# Antibody design against an Alicyclobacillaceae helix-turn-helix protein

The target is a helix-turn-helix domain-containing protein from Alicyclobacillaceae.

Target sequence: MTDELLDFKQAAEFLRVSDKVLMKLLQEENVPARKIGNQWRFSKQALINWIAEGNSRDYTKKMRDDT

Starting antibody Fv, numbered sequentially along each chain: VH: QVQLQESGPGLVKPSETLSVTCTVSGGSIISRNAYWGWIRQPPGKGLEWIGSIFLFLDADYNPSLKSRVTISVDTSKNQFSLKLSSVTAADTAVYYCARIGLVVVYTSKPEITTPIDHWGQGTLVTVSS VL: DIQMTQSPSTLSASVGDSVTITCRASQSISSYLAWYQQKPGKAPKLLIYKASILHSGVPSRFSGSGSGTEFTLTISSLQPDDFATYYCQQDYSSPYTFGQGTKLEIK

Predicted structure:
Amino acid sequence: MTDELLDFKQAAEFLRVSDKVLMKLLQEENVPARKIGNQWRFSKQALINWIAEGNSRDYTKKMRDDT
Amino acid sequence: QVQLQESGPGLVKPSETLSVTCTVSGGSIISRNAYWGWIRQPPGKGLEWIGSIFLFLDADYNPSLKSRVTISVDTSKNQFSLKLSSVTAADTAVYYCARIGLVVVYTSKPEITTPIDHWGQGTLVTVSS
Amino acid sequence: DIQMTQSPSTLSASVGDSVTITCRASQSISSYLAWYQQKPGKAPKLLIYKASILHSGVPSRFSGSGSGTEFTLTISSLQPDDFATYYCQQDYSSPYTFGQGTKLEIK
């Protein structure tokens, strides 16, 4: 139930993406993240929510939501 | 419902470039919950993962093929493509495009797995003179 | 690369039997393993992911277990439709390698 904060490497491992891909997502502001000093921090729950908007077994309304 | 369909020349000459395109319908390839990938199967043999791409970002390639393979995305056509250069008879195979889902699994804490949940029907590409 | 080794290579059984197929990883893959069924001339289909979770629409006679390096697929009460080749695949670390396959012949 407690939200977990991840560093860069932990977030890449959690999302199953390479470090290079995660860096590109951050550069394009396409992934939820917060920069604290020179380090990135990621809410695990925010990452799950970010994936869930596209992880639907129902292909109807949610796939059409352009936000 | 997501559907995948391969297209491309079924015959390629040795030393040339093999090219297959996957057209995705029923969903967008710009998806945060899927990779788009290629798997091949030589006739009568097992499956080999070639590589995959997330969104339109850098692809991840099997090191055994890395120097010869490129995966690319055309977002306007909702397609992704495979190119394999310098082919030989060993590259003769059925080529499958695939959707690789990012699935959250709740056990004691959330984890993400990446099963191949949709496959194209496959296209045979023969490398022959 | 993580090597995936399936046993047996070929398995013969009768309708109504229960069979078990084994998949070994050359190093620990936690529970990051999927099982696929392939019938001749067709694309593979996902059966099980995360070692033990049935994919939607897969009959309950299919089950999976294991973690670490050793995994099993069990098919109870075999049906004629279960004649196929079965593959495991690890999704722990790229390249995401497949086992060599197990051909299940119903006899």
């Amino acid at each position: 139930m407690t939200d977990e904060l991840l560093d860069f490497k932990q977030a890449a491992e959690f999302l199953r993406v390479s470090d290079k891909v995660l860096m590109k997502l951050l550069q394009e502001e396409n992934v939820p993240a917060r920069k604290i000093g020179n380090q990135w921090r990621f809410s695990k729950q925010a990452l799950i929510n970010w994936i869930a908007e596209g992880n639907s077994r129902d292909y109807t309304k949610k796939m059409r939501d352009d936000t | 419902q997501v559907q995948l369909q391969e297209s491309g020349p079924g015959l390629v000459k040795p030393s040339e470039t093999l090219s297959v395109t996957c057209t995705v319908s029923g969903g967008s390839i710009i998806s945060r919950n899927a990779y788009w990938g290629w798997i091949r199967q030589p006739p009568g043999k097992g499956l080999e993962w070639i590589g995959s791409i997330f969104l339109f970002l850098d692809a991840d390639y099997n090191p055994s093929l890395k120097s010869r393979v490129t995966i690319s995305v055309d977002t306007s056509k909702n397609q992704f493509s495979l190119k394999l250069s310098s082919v030989t008879a060993a590259d003769t195979a059925v080529y499958y495009c695939a959707r690789i889902g990012l699935v959250v699994v709740y056990t004691s804490k959330p984890e993400i797995t990446t099963p191949i949940d949709h496959w194209g029907q496959g296209t045979l590409v023969t490398v022959s003179s | 690369d993580i090597q995936m080794t399936q046993s047996p290579s070929t398995l013969s059984a009768s309708v109504g039997d229960s069979v078990t197929i084994t998949c070994r990883a050359s190093q620990s893959i936690s529970s990051y393993l999927a099982w696929y069924q392939q019938k001749p001339g067709k694309a593979p289909k996902l059966l099980i992911y995360k070692a033990s979770i049935l994919h939607s629409g897969v009959p309950s006679r299919f089950s999976g277990s294991g973690s670490g390096t050793e995994f099993t697929l069990t098919i109870s009460s075999l049906q004629p439709d279960d004649f196929a080749t079965y593959y495991c695949q690890q999704d722990y670390s790229s390249p995401y390698t497949f086992g060599q396959g197990t051909k299940l012949e119903i006899k």

Nothing here is measured: all structures and effects on binding are model predictions.

## 1. Heavy I112V

Heavy I112V, in CDR-H3, leaves predicted affinity about the same, so the starting design remains the current lead. Isoleucine packs against target F14, L15, R16 and I51, and its backbone hydrogen-bonds to R16. Valine, one carbon shorter, gives up L15 and I51 but keeps the rest, which suggests that the lost contacts contribute little.

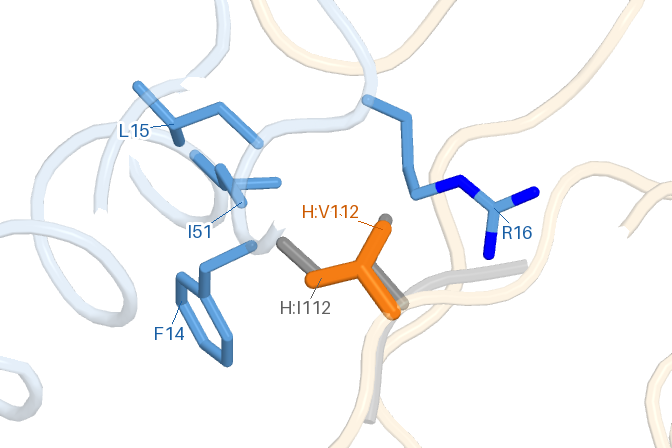
Heavy I112V beside target F14, L15, R16 and I51, with the old side chain gray, the new one orange and target residues blue. Dashes in these pictures mark polar contacts in a single prediction; a bond that most other predictions lack is treated as absent in the text.

## 2. Heavy Y35H, L57G and I112L

Together, heavy Y35H, L57G and I112L have no clear effect on predicted affinity and are not kept. In CDR-H1, histidine loses the tyrosine's hydrogen bond to the target R16 backbone and only grazes L15, R16 and V17. In CDR-H2, glycine gives up leucine's packing on target V21, K24 and L25, leaving a faint touch on K24. Heavy L112 packs as isoleucine does, but without the backbone hydrogen bond.

New contacts may compensate: heavy F54, L55 and L102 now meet target V21, L25 and R16, respectively.

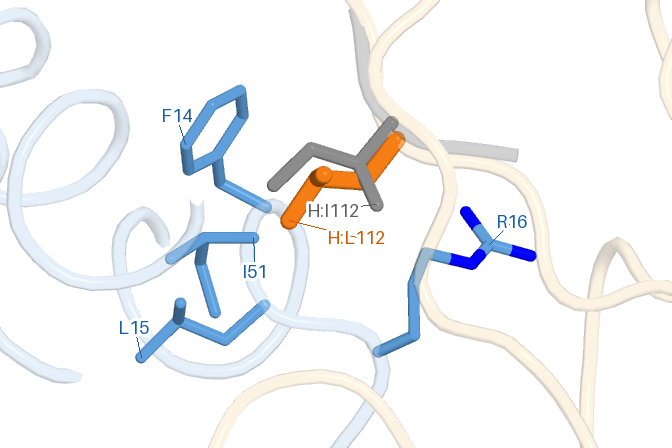
Heavy I112L with target F14, L15, R16 and I51.

## 3. Heavy T114Y

Heavy T114Y, in CDR-H3, is predicted to destabilize the complex and is set aside. Threonine packs against target R16, which also contacts heavy I112 and light Y32, D91 and Y92. With tyrosine, the antibody cannot be placed reliably on the target. A large ring may not fit in this crowded spot.

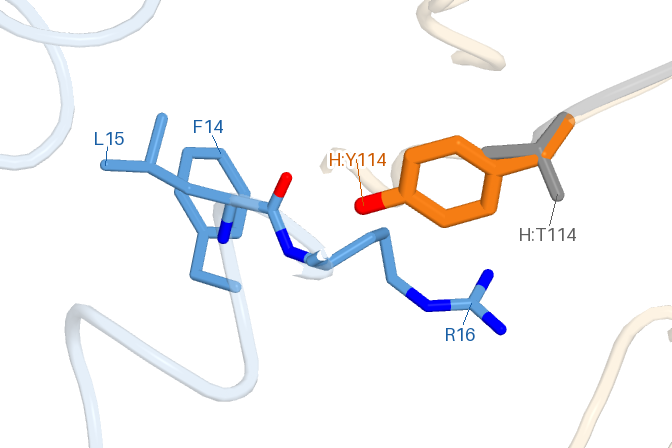
Heavy T114Y laid onto the earlier design's pose, with target F14, L15 and R16.

## 4. Heavy Y35F

Predicted affinity increases sharply with heavy Y35F, and this candidate becomes the current lead. Removing the hydroxyl ends the hydrogen bond to the target R16 backbone, and the ring instead packs on R16 and V17. The backbone of heavy P110 also gains a hydrogen bond to target K44.

A nonpolar ring probably suits the valine and the aliphatic part of the arginine, while avoiding the cost of stripping water from a polar group. That reading also fits the smaller, polar histidine of candidate 2, which makes only marginal contact.

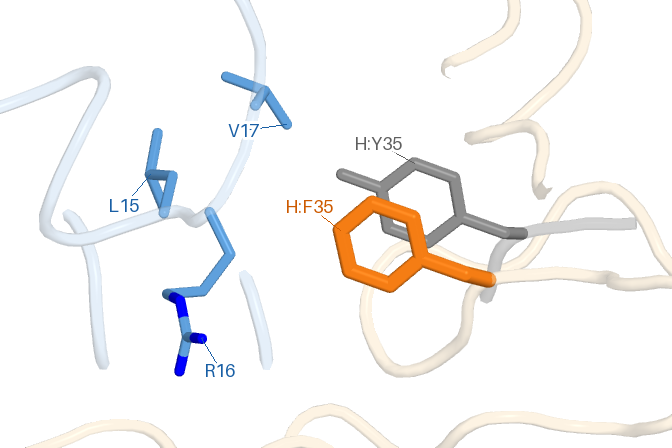
Heavy Y35F next to target L15, R16 and V17.

## 5. Heavy I30L, A59P and T113V

The combination of heavy I30L, A59P and T113V is expected to enhance affinity, and all three changes join the current lead. Position 30, in CDR-H1, goes from brushing target G54 and S56 to having no stable contact. Position 59, in CDR-H2, has none before or after, and position 113, in CDR-H3, only skims target R16 with either side chain.

Elsewhere, heavy R32 gains a salt bridge to target D58. The changes may act through loop shape, since proline restricts the backbone, but none can be credited individually.

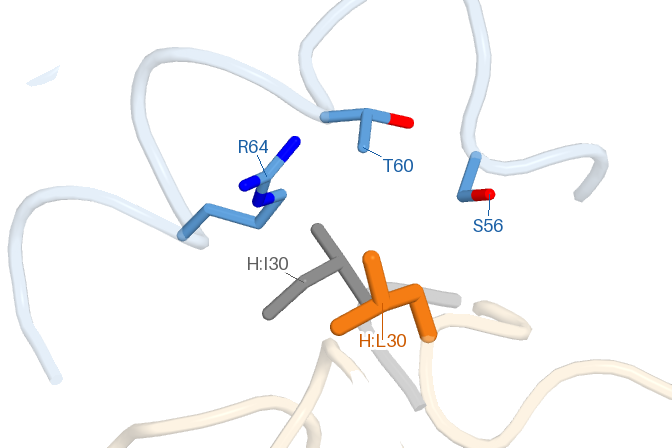
Heavy I30L with target S56, T60 and R64.

## 6. Heavy S108P, light H55Q and light S94T

With heavy S108P, light H55Q and light S94T, predicted affinity holds level, and the current lead stays. These positions, in CDR-H3, CDR-L2 and CDR-L3, make no lasting target contact in either form. Heavy P110 gains packing on target K44, while heavy R32 loses its salt bridge to target D58 and a hydrogen bond to the target E53 backbone. These shifts may cancel, or may simply matter little.

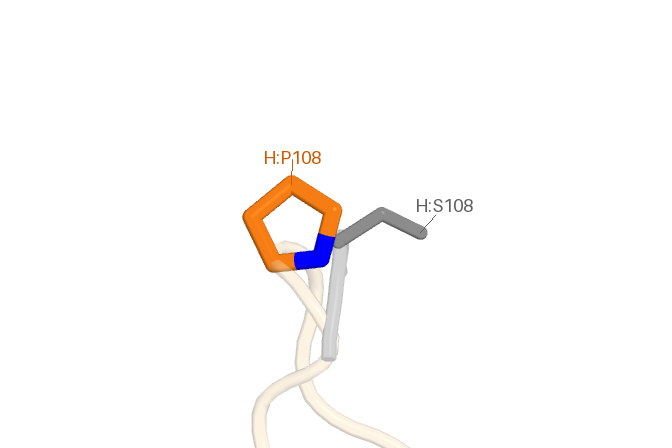
Heavy S108P, with no target residue close enough to draw.

## 7. Heavy I29V

Heavy I29V, in CDR-H1, is predicted to be roughly neutral and is not carried forward. Neither side chain engages the target. Heavy R32 again loses its hydrogen bond to target E53, so that bond appears dispensable.

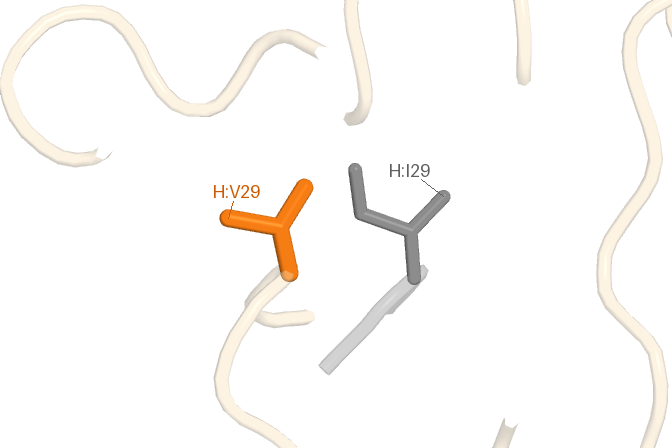
Heavy I29V, with no target residue within drawing range.

## 8. Light H55Q

On its own, light H55Q makes little difference to predicted affinity, and the current lead is retained. Neither histidine nor glutamine holds a contact with the target. The salt bridge from heavy R32 to target D58 disappears without evident cost, which argues against it as the explanation for candidate 5.

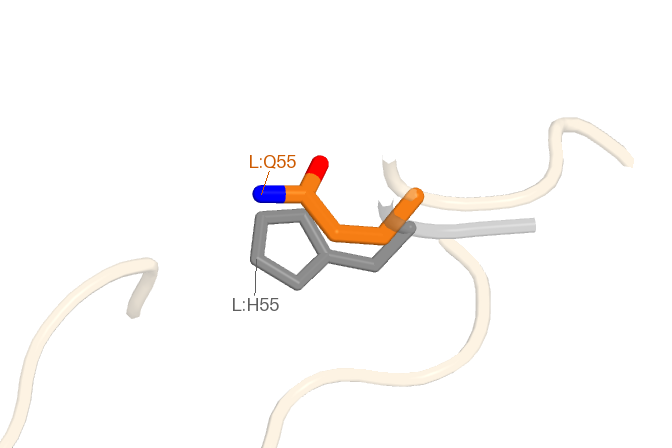
Light H55Q, with no target residue near enough to show.

## 9. Heavy R32Y

Heavy R32Y, in CDR-H1, is expected to reduce affinity severely and is dropped. In the current lead, the arginine packs on target W50 and G54, hydrogen-bonds to the backbones of W50 and E53, and pairs with target D58. Its own backbone also bonds to that of G54.

The tyrosine variant yields no trustworthy binding geometry. A rigid, neutral ring probably cannot replace a long, flexible side chain whose charged tip donates hydrogen bonds to backbone carbonyls.

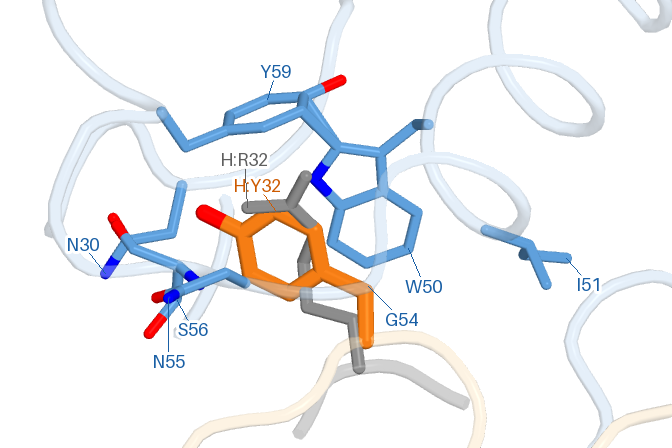
Heavy R32Y among target N30, W50, I51, G54, N55, S56 and Y59.

## 10. Heavy F56S

Heavy F56S, in CDR-H2, is predicted to stabilize the complex, making this candidate the current lead. Neither residue has a persistent target contact, but the neighbors gain some: heavy F54 packs on target L25, and heavy L55 on target E29. Heavy P110 also packs on target K44, while heavy R32 releases target E53. Replacing a bulky ring with a small polar group may let the loop settle more closely against the target helix.

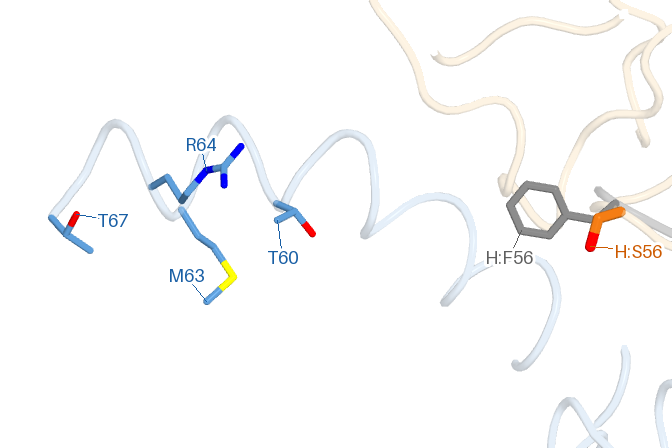
Heavy F56S with target T60, M63, R64 and T67.

## 11. Heavy I112W

Predicted affinity decreases steeply with heavy I112W, so isoleucine stays. In the current lead it packs on target F14 and R16 and keeps its backbone hydrogen bond to R16. With tryptophan, no dependable arrangement of the complex emerges. Given the tolerance for valine, and for leucine alongside other changes, the site seems to accept modest aliphatic groups but lack room for an indole.

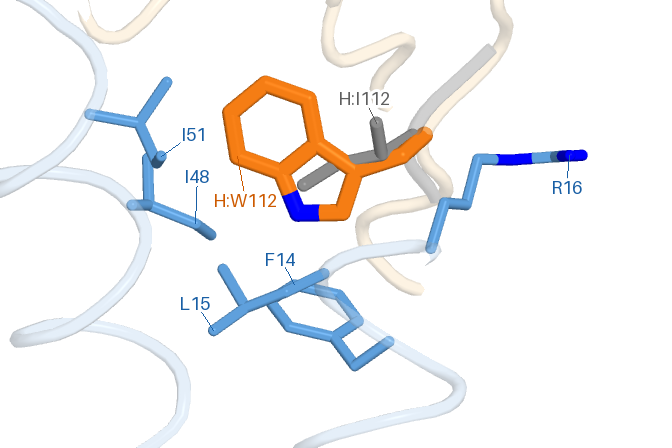
Heavy I112W with target F14, L15, R16, I48 and I51.

## 12. Heavy G26N

Heavy G26N leaves the predicted stability of the complex essentially unchanged and is not adopted. This CDR-H1 position forms no regular target contact as glycine or asparagine, so the added amide appears to have no partner there.

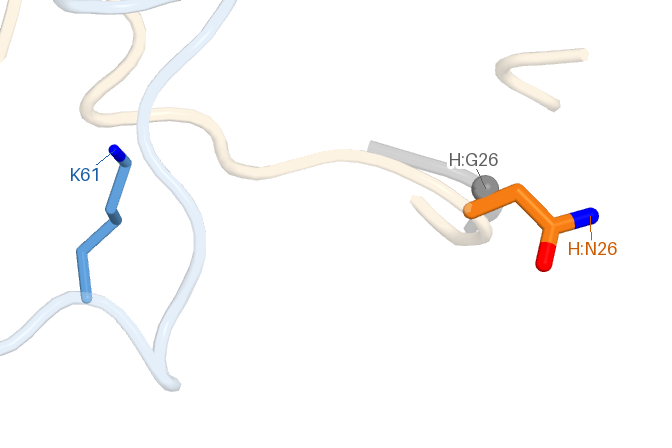
Heavy G26N with target K61.

## 13. Heavy R32A, D58E and V113L

Heavy R32A, D58E and V113L together are predicted to destabilize the complex strongly, and none is kept. Alanine still packs on target W50 and G54 but loses the hydrogen bond to the W50 backbone. In CDR-H2, heavy D58 forms salt bridges with target K20 and K24, whereas the longer glutamate holds only K20. Position 113 still just grazes target R16.

Heavy I112 picks up target I51, but heavy F54 and L55 lose target L25 and E29, and heavy P110 loses its hydrogen bond to target K44. Candidate 9 makes removal of the arginine a plausible cause, though it is not isolated here.

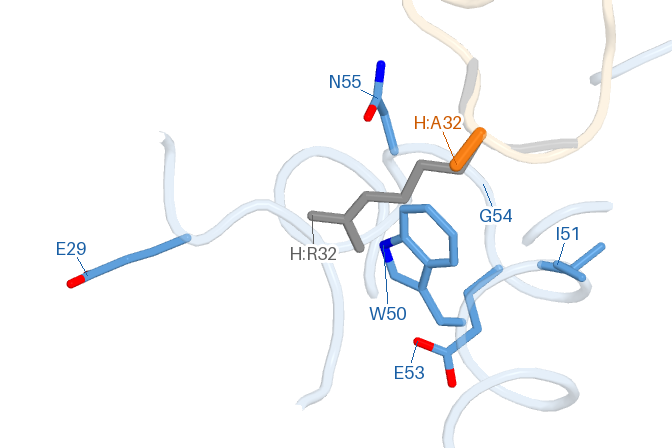
Heavy R32A with target E29, W50, I51, E53, G54 and N55.

## 14. Heavy L55F

Heavy L55F, in CDR-H2, is expected to reduce affinity, and leucine is retained. Both side chains pack on target E29, and heavy I112 even gains target I51, so the contacts do not explain the result. A rigid ring may fit less comfortably beside the glutamate.

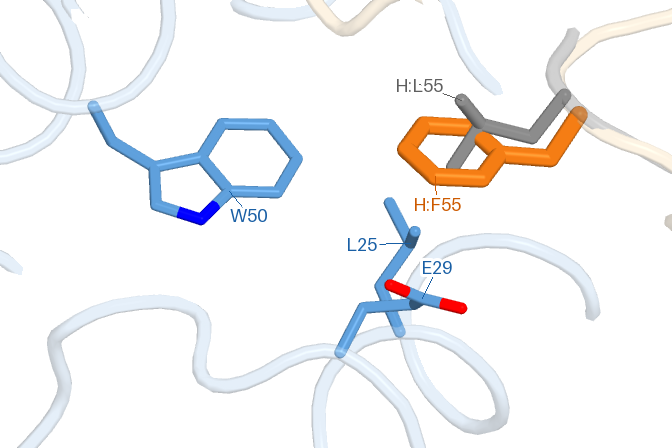
Heavy L55F with target L25, E29 and W50.

## 15. Heavy T114Q, light Y32F and light S93E

Predicted affinity decreases when heavy T114Q, light Y32F and light S93E are combined, so the current lead stands. Heavy Q114 and light F32, in CDR-L1, pack on target R16 as their predecessors do. Light E93, in CDR-L3, only brushes R16, like the serine, and forms no salt bridge despite its opposite charge. Farther away, heavy F54 and L55 lose target L25 and E29. That loss may contribute, but it cannot be traced to a single change.

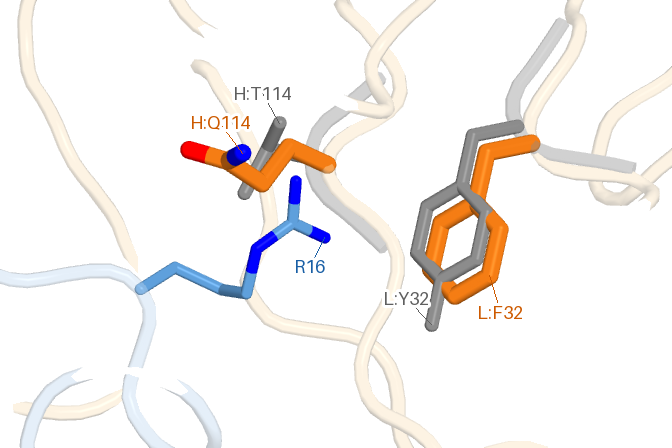
Heavy T114Q and light Y32F around target R16.

## What the predictions favor

The best design is candidate 10, carrying heavy I30L, Y35F, F56S, A59P and T113V. Its interface is modelled with confidence, and its predicted affinity is far above that of the starting design.

Final sequence: VH: QVQLQESGPGLVKPSETLSVTCTVSGGSILSRNAFWGWIRQPPGKGLEWIGSIFLSLDPDYNPSLKSRVTISVDTSKNQFSLKLSSVTAADTAVYYCARIGLVVVYTSKPEIVTPIDHWGQGTLVTVSS VL: DIQMTQSPSTLSASVGDSVTITCRASQSISSYLAWYQQKPGKAPKLLIYKASILHSGVPSRFSGSGSGTEFTLTISSLQPDDFATYYCQQDYSSPYTFGQGTKLEIK

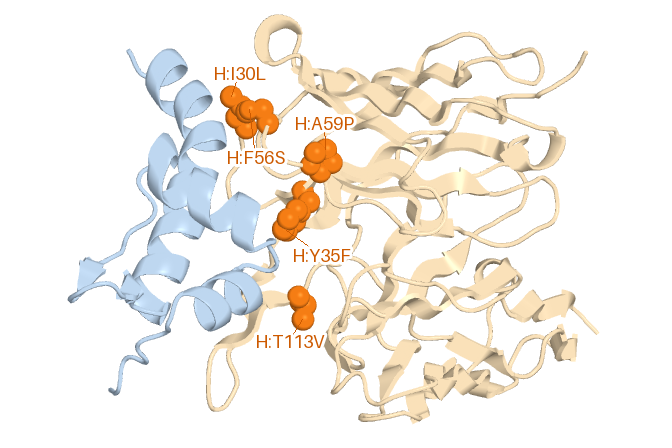
The final complex, with the target pale blue, the binder pale orange and side chains that differ from the start as orange spheres.

Target R16 is the hub of the interface. The predictions favor a nonpolar ring at heavy 35 against R16 and V17, a modest aliphatic side chain at heavy 112 against F14 and R16, and the compact threonine at heavy 114. Light Y32 packs on the same arginine, and the backbones of light D91 and Y92 hydrogen-bond to it.

Around target W50 and G54, the predictions favor arginine at heavy 32, with heavy N33 bonding to target N55. Heavy V104 and P110 cover target I48, and P110 also holds K44. In CDR-H2, hydrophobic heavy F54, L55 and L57 together cover target V17, V21, L25, E29 and W50, although L57 can be lost in one combination without clear cost. Acidic heavy D58 pairs with target K20 and K24, and serine is favored over phenylalanine at heavy 56.

The changes to avoid are aromatic substitutions at heavy 32, 55, 112 and 114, and the combinations in candidates 13 and 15. Most changes away from the contact surface are predicted to be neutral, but those in loops that grip the target can matter through their neighbors.